The target is an EndoU domain-containing protein from Bacillus cereus, or possibly one domain of it. The site is a stretch of strands and loops where hydrophobic side chains lie among basic and polar ones. The binder is a nanobody of 118 residues.

Target sequence: MRRNRLIGFELEIKVLQVCEVNPENGVYRAKVKVGDQVKGAPSTFFPNDWSRTEVLKAIEEAYGNARFQAGSSNAYIGVTSNGMKIRMFLTPNRKIILAFPIYKR

Starting nanobody: QVKLEESGGGLVQAGGSLRLSCAASGSDFSDYTMGWFRQAPGKEREFVADILVYYNTTYYADSVKGRFTIYRDNYKNTVYLQMNSLKPEDTAVYYCNAKDPESFESYWGQGTQVTVSS

In silico complex, binder last:
């Protein structure tokens, strides 16, 4: 199964059920299992037909213009050239530990 | 329903230690940010520490760095705040918080009093 969320994940994420798909850009939300436990809320994923290279490129684009989100300790939002918003969580050393697209209906 | 249950507060002498616990139930929080905020009388609520639970990545306010340690247990859904070298200025109500990384929707506990006497 593809990993359509970048990084820091040492544990397996398994998609249980796709809930919503944005038809314009293919970003989707799905019910997931993280390790052995079902997550209580859906997670958002890059389009299922994207390669790992496409995911990493999009994250790199968004990182280049990312702005800190007030109210968080380490969350940032950036935007790709085609308008996809990506939320990233960074370490104090500015390394990305988690990144996923923001679902837009 | 989602519940956060805090424990471990109390009265302690300056220089002493306490460990706060926050047990979450009603949902899995492994990909949430969980943490602690505190509010002293007449002051605004301030950030103390949090952990992105699944990634075990921690962050601390400057005022507690080196004295407080946030960590999760191996049984999931419980987060601890070990507070060492406590000072009178650490006196506050401590609130557990769980925040969804996608929506930033927050869940709050009822708070536990920590009082540090000189």
């Amino acid at each position: 199964m593809r990993r359509n969320r970048l990084i820091g994940f040492e544990l397996e994420i398994k998609v249980l059920q796709v809930c919503e798909v944005n038809p314009e850009n293919g970003v989707y939300r799905a019910k997931v299992k993280v390790g052995d436990q079902v997550k209580g809320a859906p997670s958002t994923f890059f389009p299922n037909d994207w390669s790992r290279t496409e995911v990493l490129k999009a994250i790199e684009e968004a990182y280049g213009n990312a702005r800190f989100q007030a109210g968080s300790s380490n969350a940032y939002i950036g935007v790709t050239s085609n308008g996809m918003k990506i939320r990233m969580f960074l370490t104090p050393n500015r390394k990305i530990i988690l990144a996923f697209p923001i679902y837009k209906r | 329903q989602v519940k956060l249950e805090e424990s471990g507060g109390g009265l302690v002498q300056a220089g002493g230690s306490l460990r706060l616990s926050c047990a979450a139930s009603g949902s899995d929080f492994s990909d949430y940010t969980m943490g602690w905020f505190r509010q002293a009388p007449g002051k605004e609520r301030e950030f103390v520490a949090d952990i992105l639970v699944y990634y075990n990545t921690t962050y601390y306010a400057d005022s507690v760095k080196g004295r407080f340690t946030i960590y999760r247990d191996n049984y999931k859904n419980t987060v601890y705040l070990q507070m060492n070298s406590l000072k009178p200025e650490d006196t506050a109500v401590y609130y557990c918080n769980a925040k969804d990384p996608e929506s930033f929707e927050s869940y709050w506990g009822q708070g536990t009093q920590v009082t540090v006497s000189s």

Residues are numbered sequentially along each chain, without an antibody numbering scheme. Every structure and every effect on binding here is computed rather than measured. Each variant is made from the working design, the best so far, and compared with it. Changed residues always belong to the binder.

## Variant 1

Problem: What does S30->M/L52->V do to binding? S30 in CDR1 grazes target V34, and L52 in CDR2 rests on target F89 and I97.

Solution: Predicted binding is far weaker, and the variant is dropped. No reliable pose emerges. Valine may be too short to cover the hydrophobic patch, though the bulkier methionine could also be responsible.

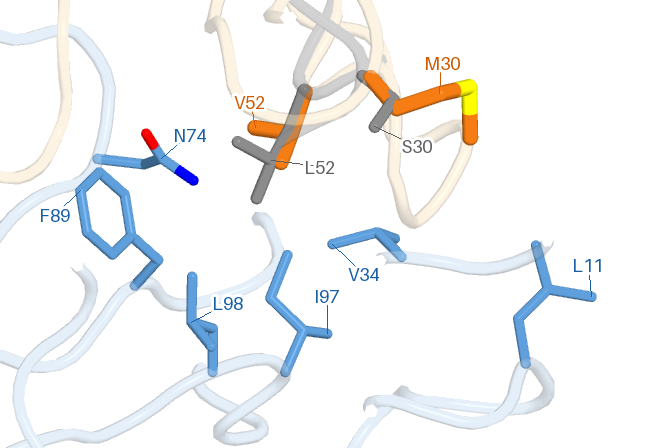
L52->V/S30->M laid onto the earlier pose near target V34, F89 and I97, with old side chains gray, new ones orange and target residues blue. In every panel, a dashed line is a polar contact in that particular model; only those that persist from model to model count as bonds in the text.

## Variant 2

Problem: Is T33->H/Y54->F/F104->E better, worse or equivalent? T33 brushes target F89, Y54 meets target F9 and L11, and F104 in CDR3 lies against target Q69, S72, A75 and R87.

Solution: It is predicted to be far worse and is discarded. Its placement is uncertain. Swapping the broad ring at 104 for a charge plausibly costs packing, but no change is tested alone.

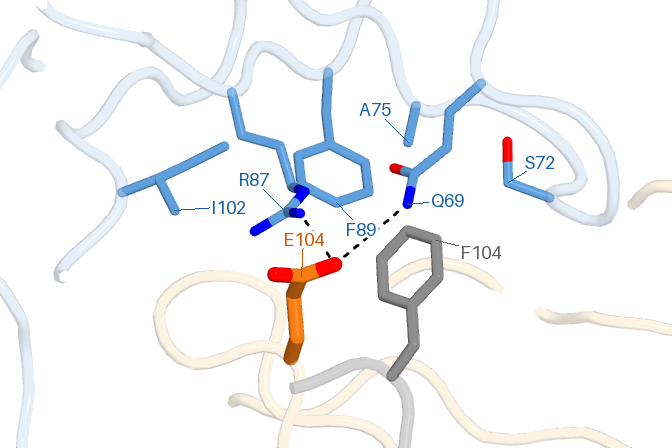
F104->E beside target Q69, S72, A75 and R87.

## Variant 3

Problem: How does T57->I/S103->Q affect predicted affinity? T57 in CDR2 just reaches target I97, and S103 in CDR3 just reaches target R87.

Solution: Computed affinity falls, so the starting design stays. There is no dependable pose, and the light original contacts explain little. Larger side chains may not fit here.

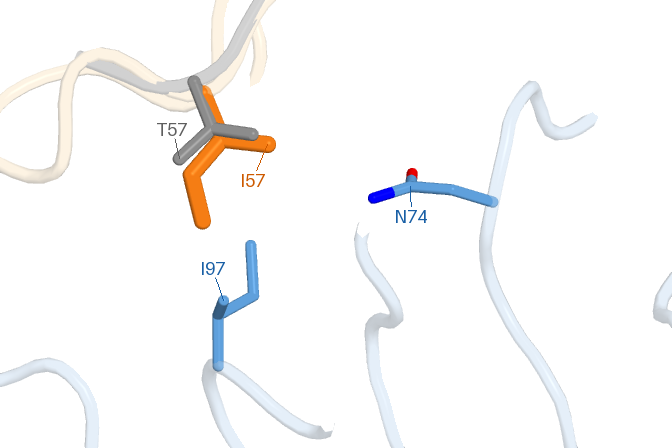
T57->I laid onto the earlier pose near target N74 and I97.

## Variant 4

Problem: Which is predicted to bind more strongly, D50->G/Y55->N/F104->A or the working design? D50 hydrogen-bonds to target S73, Y55 contacts target G8, F9 and L98, and F104 sits against the target around A75 and R87.

Solution: The working design is predicted to be far stronger and remains. The variant finds no convincing pose, perhaps because it sheds aromatic surface and a hydrogen-bonding group together.

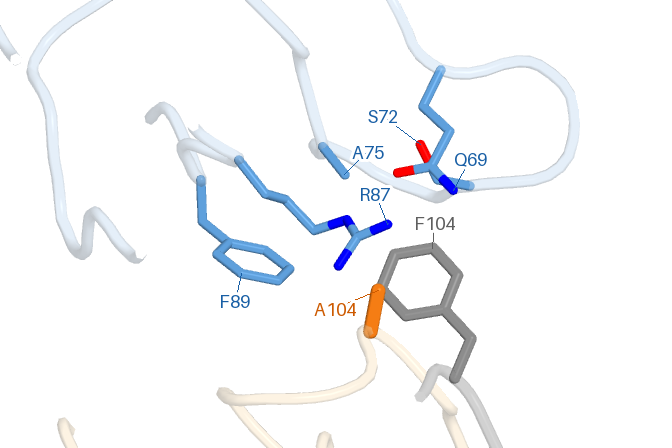
F104->A near target Q69, S72, A75 and R87.

## Variant 5

Problem: What consequence does K99->R have for binding? K99 in CDR3 hydrogen-bonds to the backbone of target G71.

Solution: Modelled binding weakens, and lysine stays. The complex cannot be placed with confidence. Arginine keeps the charge and can donate hydrogen bonds, so the contacts offer no clear explanation.

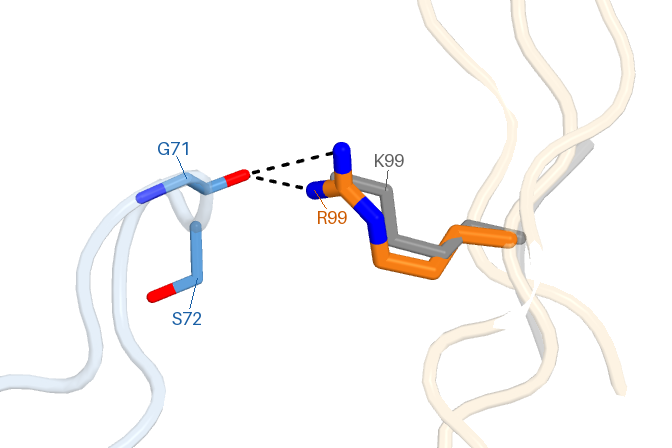
K99->R beside target G71 and S72.

## Variant 6

Problem: Does Y55->L/P101->L/E102->Y make a better, worse or equivalent binder? Y55 touches target G8, F9 and L98, and P101 covers target F89 and F100. E102 forms salt bridges with target R5 and R29 and hydrogen-bonds to target T44.

Solution: The prediction is roughly equivalent, so nothing is adopted. L55 meets target I97 and L98, and L101 keeps proline's contacts. Y102 loses the salt bridges and T44 bonds but still lies on target S43, T44 and F100. Hydrophobic packing may offset the polar losses.

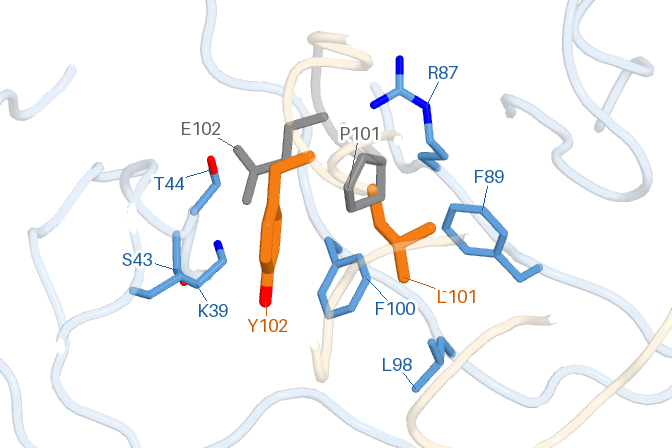
E102->Y/P101->L among target S43, T44, R87, F89 and F100.

## Variant 7

Problem: What is the effect of S30->L/D50->Y/P101->Y on modelled affinity? S30 skims target V34, D50 bonds to target S73, and P101 sits on target F89 and F100.

Solution: Expected affinity drops sharply, and the variant is set aside. No trustworthy pose is found. Every change adds bulk, so crowding is plausible, though its location is unknown.

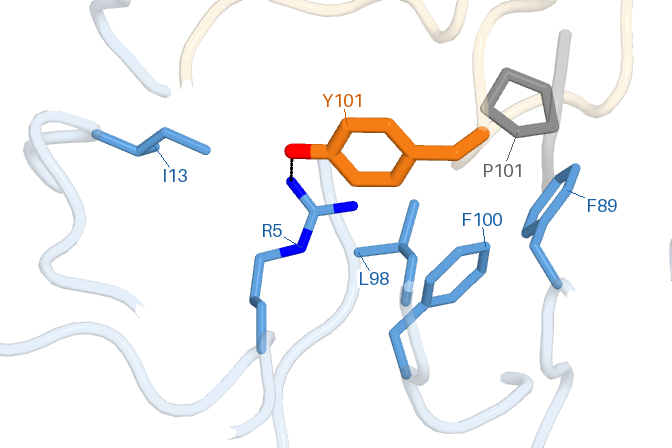
P101->Y near target F89, L98 and F100.

## Variant 8

Problem: How does Y32->V/D100->S/S103->L rank against the working design? Y32 and D100 lightly touch target A41, and S103 lightly touches target R87.

Solution: The working design is predicted to bind far more strongly and is kept. The variant has no settled pose. Such faint contacts cannot explain the loss, so these residues may help shape the binder's loops.

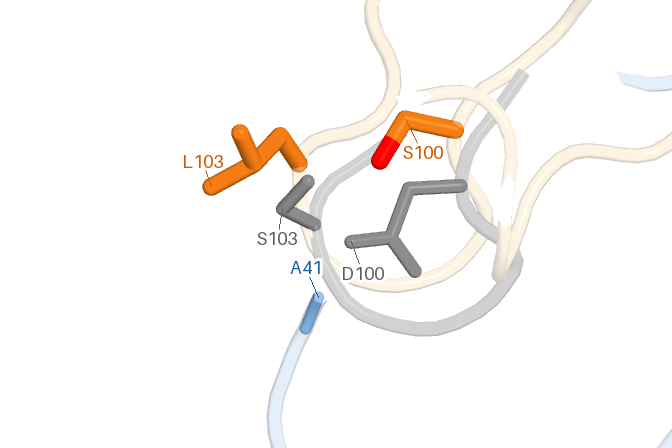
S103->L/D100->S with target A41.

## Variant 9

Problem: What happens to binding with T33->N? T33 in CDR1 makes only glancing contact with target F89.

Solution: Predicted binding is much weaker, with no reliable pose, so threonine stays. This lone change shows that the position is sensitive. Threonine's branched side chain may support the local fold, which would also fit the loss in the variant carrying H33.

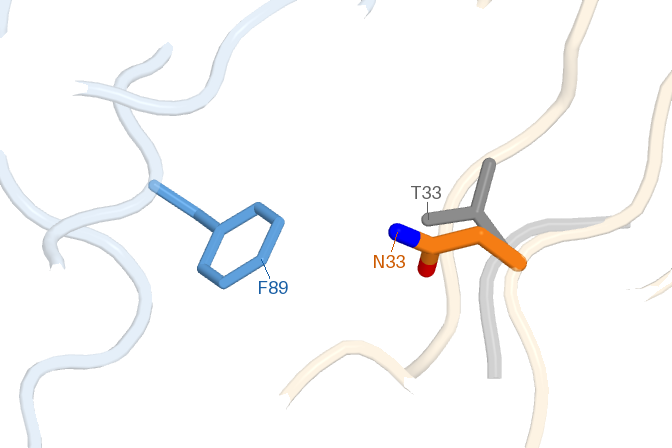
T33->N near target F89.

## Variant 10

Problem: Is T57->S/P101->V an improvement, a setback or neither? T57 grazes target I97. P101 contacts target F89 and F100, and its backbone hydrogen-bonds to target R87.

Solution: It is predicted to be a far better binder and becomes the working design. S57 now sits against target I97, and V101 keeps proline's partners. Binder F47 gains target S73 and Y55 gains target L11, while Y54 leaves target F9 and E102 packs less against target T44. The interface seems to reseat, but neither change can be credited alone.

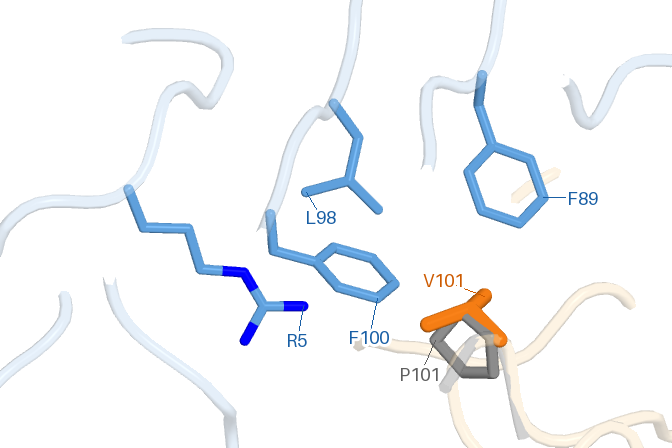
P101->V beside target F89, L98 and F100.

## Variant 11

Problem: How does computed affinity respond to Y54->D/E102->D? Y54 now lies on target L11 and V34, while E102 pairs with target R5 and R29 and bonds to target T44 and R87.

Solution: There is no discernible predicted effect, and the working design stands. The pose shifts, bringing D54 to target I97. The shorter D102 keeps the T44 bonds but loses the arginines, and binder D31 loses target K39. New contacts from CDR1 to target V34, Q37 and G40 may compensate.

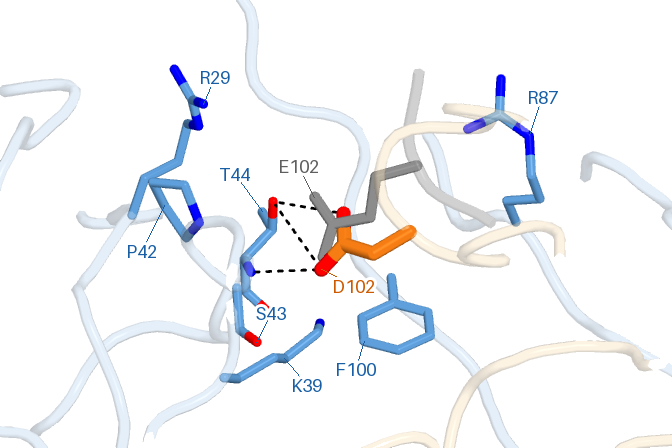
E102->D among target R29, S43, T44, R87 and F100.

## Variant 12

Problem: Which is expected to be stronger, Y59->T or the working design? Y59 in CDR2 spans target S73, N74, T91 and P92 and hydrogen-bonds to the backbone of target L90 and T91.

Solution: They look equivalent in the prediction, so tyrosine stays. T59 touches only target S73, suggesting that the ring's many contacts bring little net benefit.

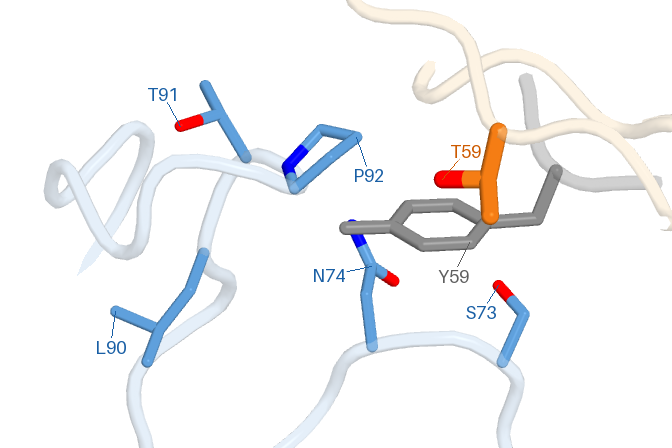
Y59->T near target S73, N74, L90, T91 and P92.

## Variant 13

Problem: What does D31->N/L52->F mean for binding? D31 in CDR1 forms salt bridges with target R5 and K39, and L52 contacts target F89 and L98.

Solution: Computed binding is far weaker, and neither change is kept. N31 hydrogen-bonds to target K39 and touches target A41 but cannot form salt bridges. F52 has the same partners as leucine. Lost charge pairing is a likely cost, though the larger ring may also fit poorly.

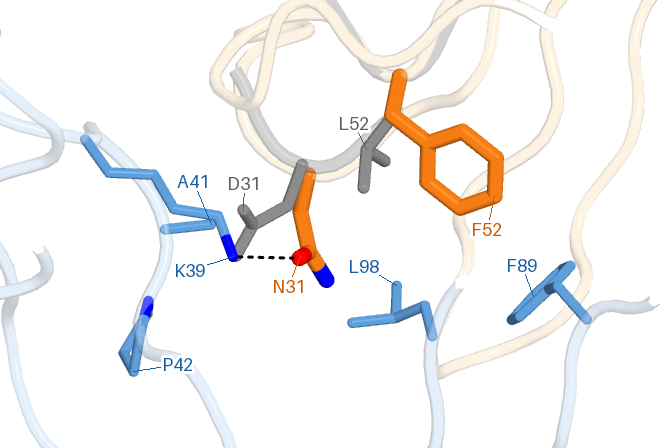
D31->N/L52->F near target K39, A41, F89 and L98, with the old binder laid onto the new pose.

## Variant 14

Problem: In the present working design, is K99->R better, worse or equivalent? K99 still bonds to the backbone of target G71.

Solution: It is predicted to be about equivalent and is not adopted. R99 makes the same bond. Since this change was unfavorable in the starting design, its effect seems to depend on the surrounding sequence.

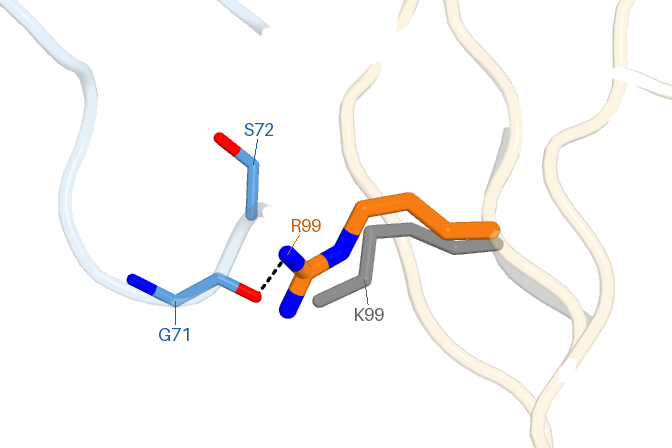
K99->R next to target G71 and S72.

## Variant 15

Problem: What effect does Y59->L have on expected affinity? Y59 reaches from target S73 and N74 to the target loop at L90, T91 and P92.

Solution: Predicted affinity increases, and this becomes the working design. L59 gives up the backbone hydrogen bonds but keeps target S73, N74 and P92. Leucine may fit more easily than tyrosine while covering more surface than threonine.

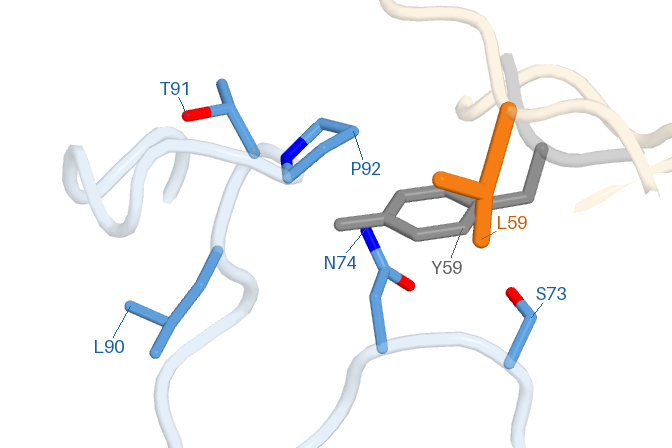
Y59->L beside target S73, N74 and P92.

## Variant 16

Problem: How does D28->W/L52->T/S103->T compare with the working design? D28 in CDR1 touches target K39, L52 covers target F89, I97 and L98, and S103 skims target R87.

Solution: The working design is modelled as far stronger and stays. W28 reaches target V34 and Q37, and T103 remains marginal. T52 keeps only target I97, while binder Y54 loses target L11 and V34 and Y55 loses target L98. Loosened hydrophobic packing across CDR2 is a plausible cause.

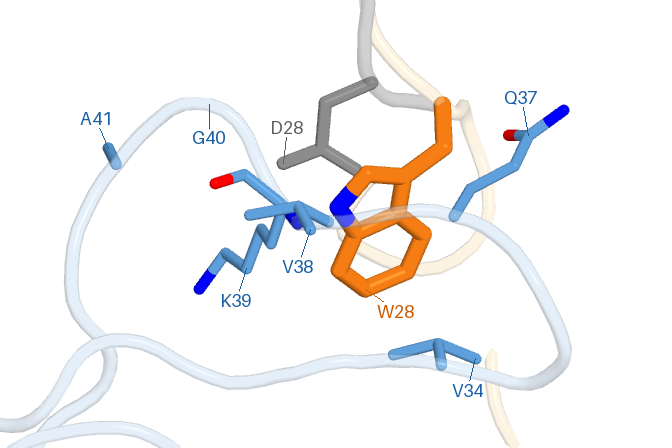
D28->W near target V34, Q37 and K39.

## Variant 17

Problem: What consequence does Y54->W/L59->T/K99->R have for binding? Y54 meets target L11 and V34, L59 meets target S73, N74 and P92, and K99 bonds to target G71.

Solution: Binding is predicted to strengthen, and all these changes are carried forward. W54 lies across target V34, Q37 and K39. T59 keeps only target S73, R99 adds packing to its G71 bond, and binder L52 and Y55 leave target I97. The broad tryptophan ring is a plausible contributor, since T59 and R99 each brought no gain earlier, but it is not tested alone.

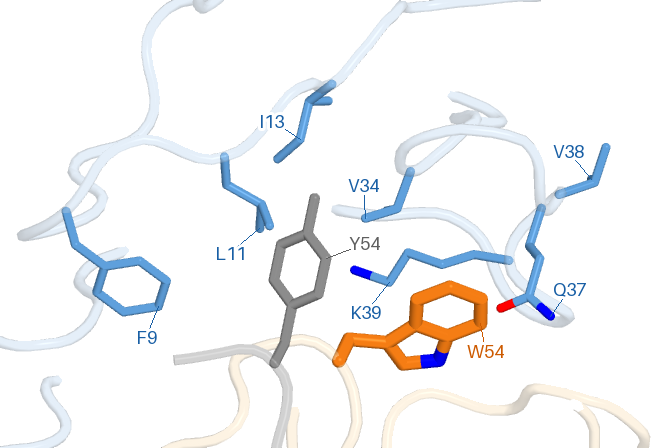
Y54->W among target L11, V34, Q37 and K39.

## Variant 18

Problem: Does S30->G/N56->G give a better, worse or equivalent binder? S30 now brushes target G40, and N56 in CDR2 has no lasting target contact.

Solution: It is predicted to be better and becomes the working design. G30 grazes target A41, G56 still has no regular partner, and binder framework residue Y75 gains contact with target Q37. Direct contacts explain little. Glycine may let the loops take more favorable shapes.

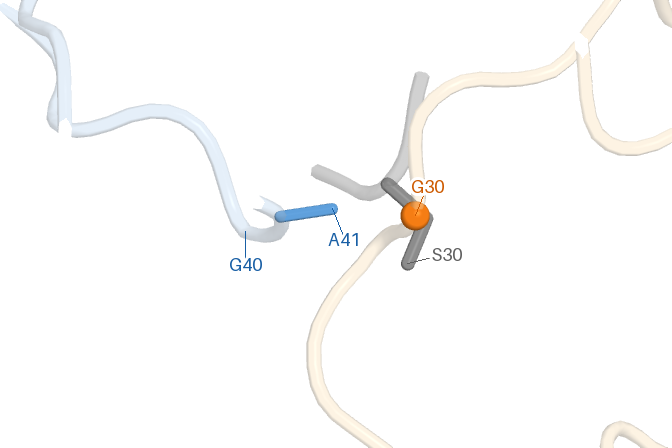
S30->G near target G40 and A41.

## Variant 19

Problem: How does D31->E/E102->Q affect predicted affinity? D31 pairs with target K39. E102 pairs with target R5 and R29 and bonds to target T44 and R87.

Solution: Expected affinity decreases, and the working design is retained. E31 pairs with both target K39 and R5. Neutral Q102 loses its salt bridges but still bonds to target T44 and R87, and adds contacts with target P101 and I102. Binder D28 loses target G40, and Y55 loses a hydrogen bond to target K39. Earlier variants tolerated losing the salt bridges at 102, so the cost may come from the combined rearrangement.

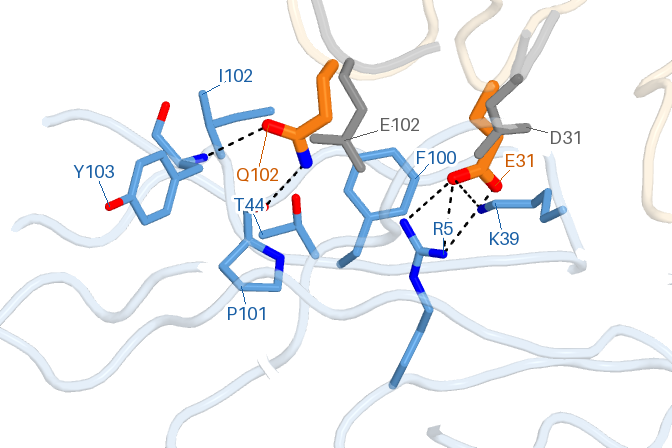
E102->Q/D31->E among target R5, K39, T44 and F100.

## What the target wants

The best design is variant 18, which carries S30->G/Y54->W/N56->G/T57->S/Y59->T/K99->R/P101->V. It is predicted to bind far better than the start, with a confidently modelled interface.

Final sequence: QVKLEESGGGLVQAGGSLRLSCAASGSDFGDYTMGWFRQAPGKEREFVADILVWYGSTTYADSVKGRFTIYRDNYKNTVYLQMNSLKPEDTAVYYCNARDVESFESYWGQGTQVTVSS

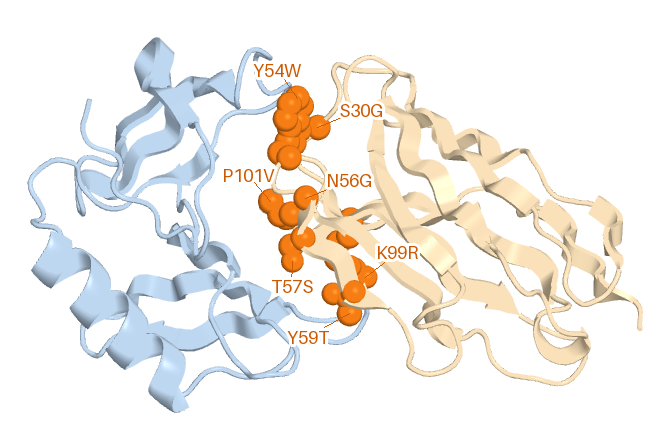
The final complex, with the target pale blue, the binder pale orange and side chains that differ from the start as orange spheres.

The predictions favor medium-sized hydrophobic side chains on the target's aromatic patch: L52 against target F89, and V101 against target F89 and F100. Aromatic rings flank them, with W54 on target V34, Q37 and K39, Y55 on target I7, L11 and L98, and F104 on target Q69, A75 and R87.

Acids suit the basic residues. D31 pairs with target K39, and E102 pairs with target R5 and R29 while bonding to target T44, although some replacements at 102 are tolerated. D50 bonds to target S73, and a basic residue at 99 bonds to the backbone of target G71. The favored design is small at 30, 56 and 57, and needs no ring at 59.

The predictions argue against replacing T33, despite its slight contact. They also discourage neutralizing D31, replacing D50 or L52, removing the ring at 104, placing tyrosine at 101, and adding bulk at 30 or 103, though each of these was tested only alongside other changes.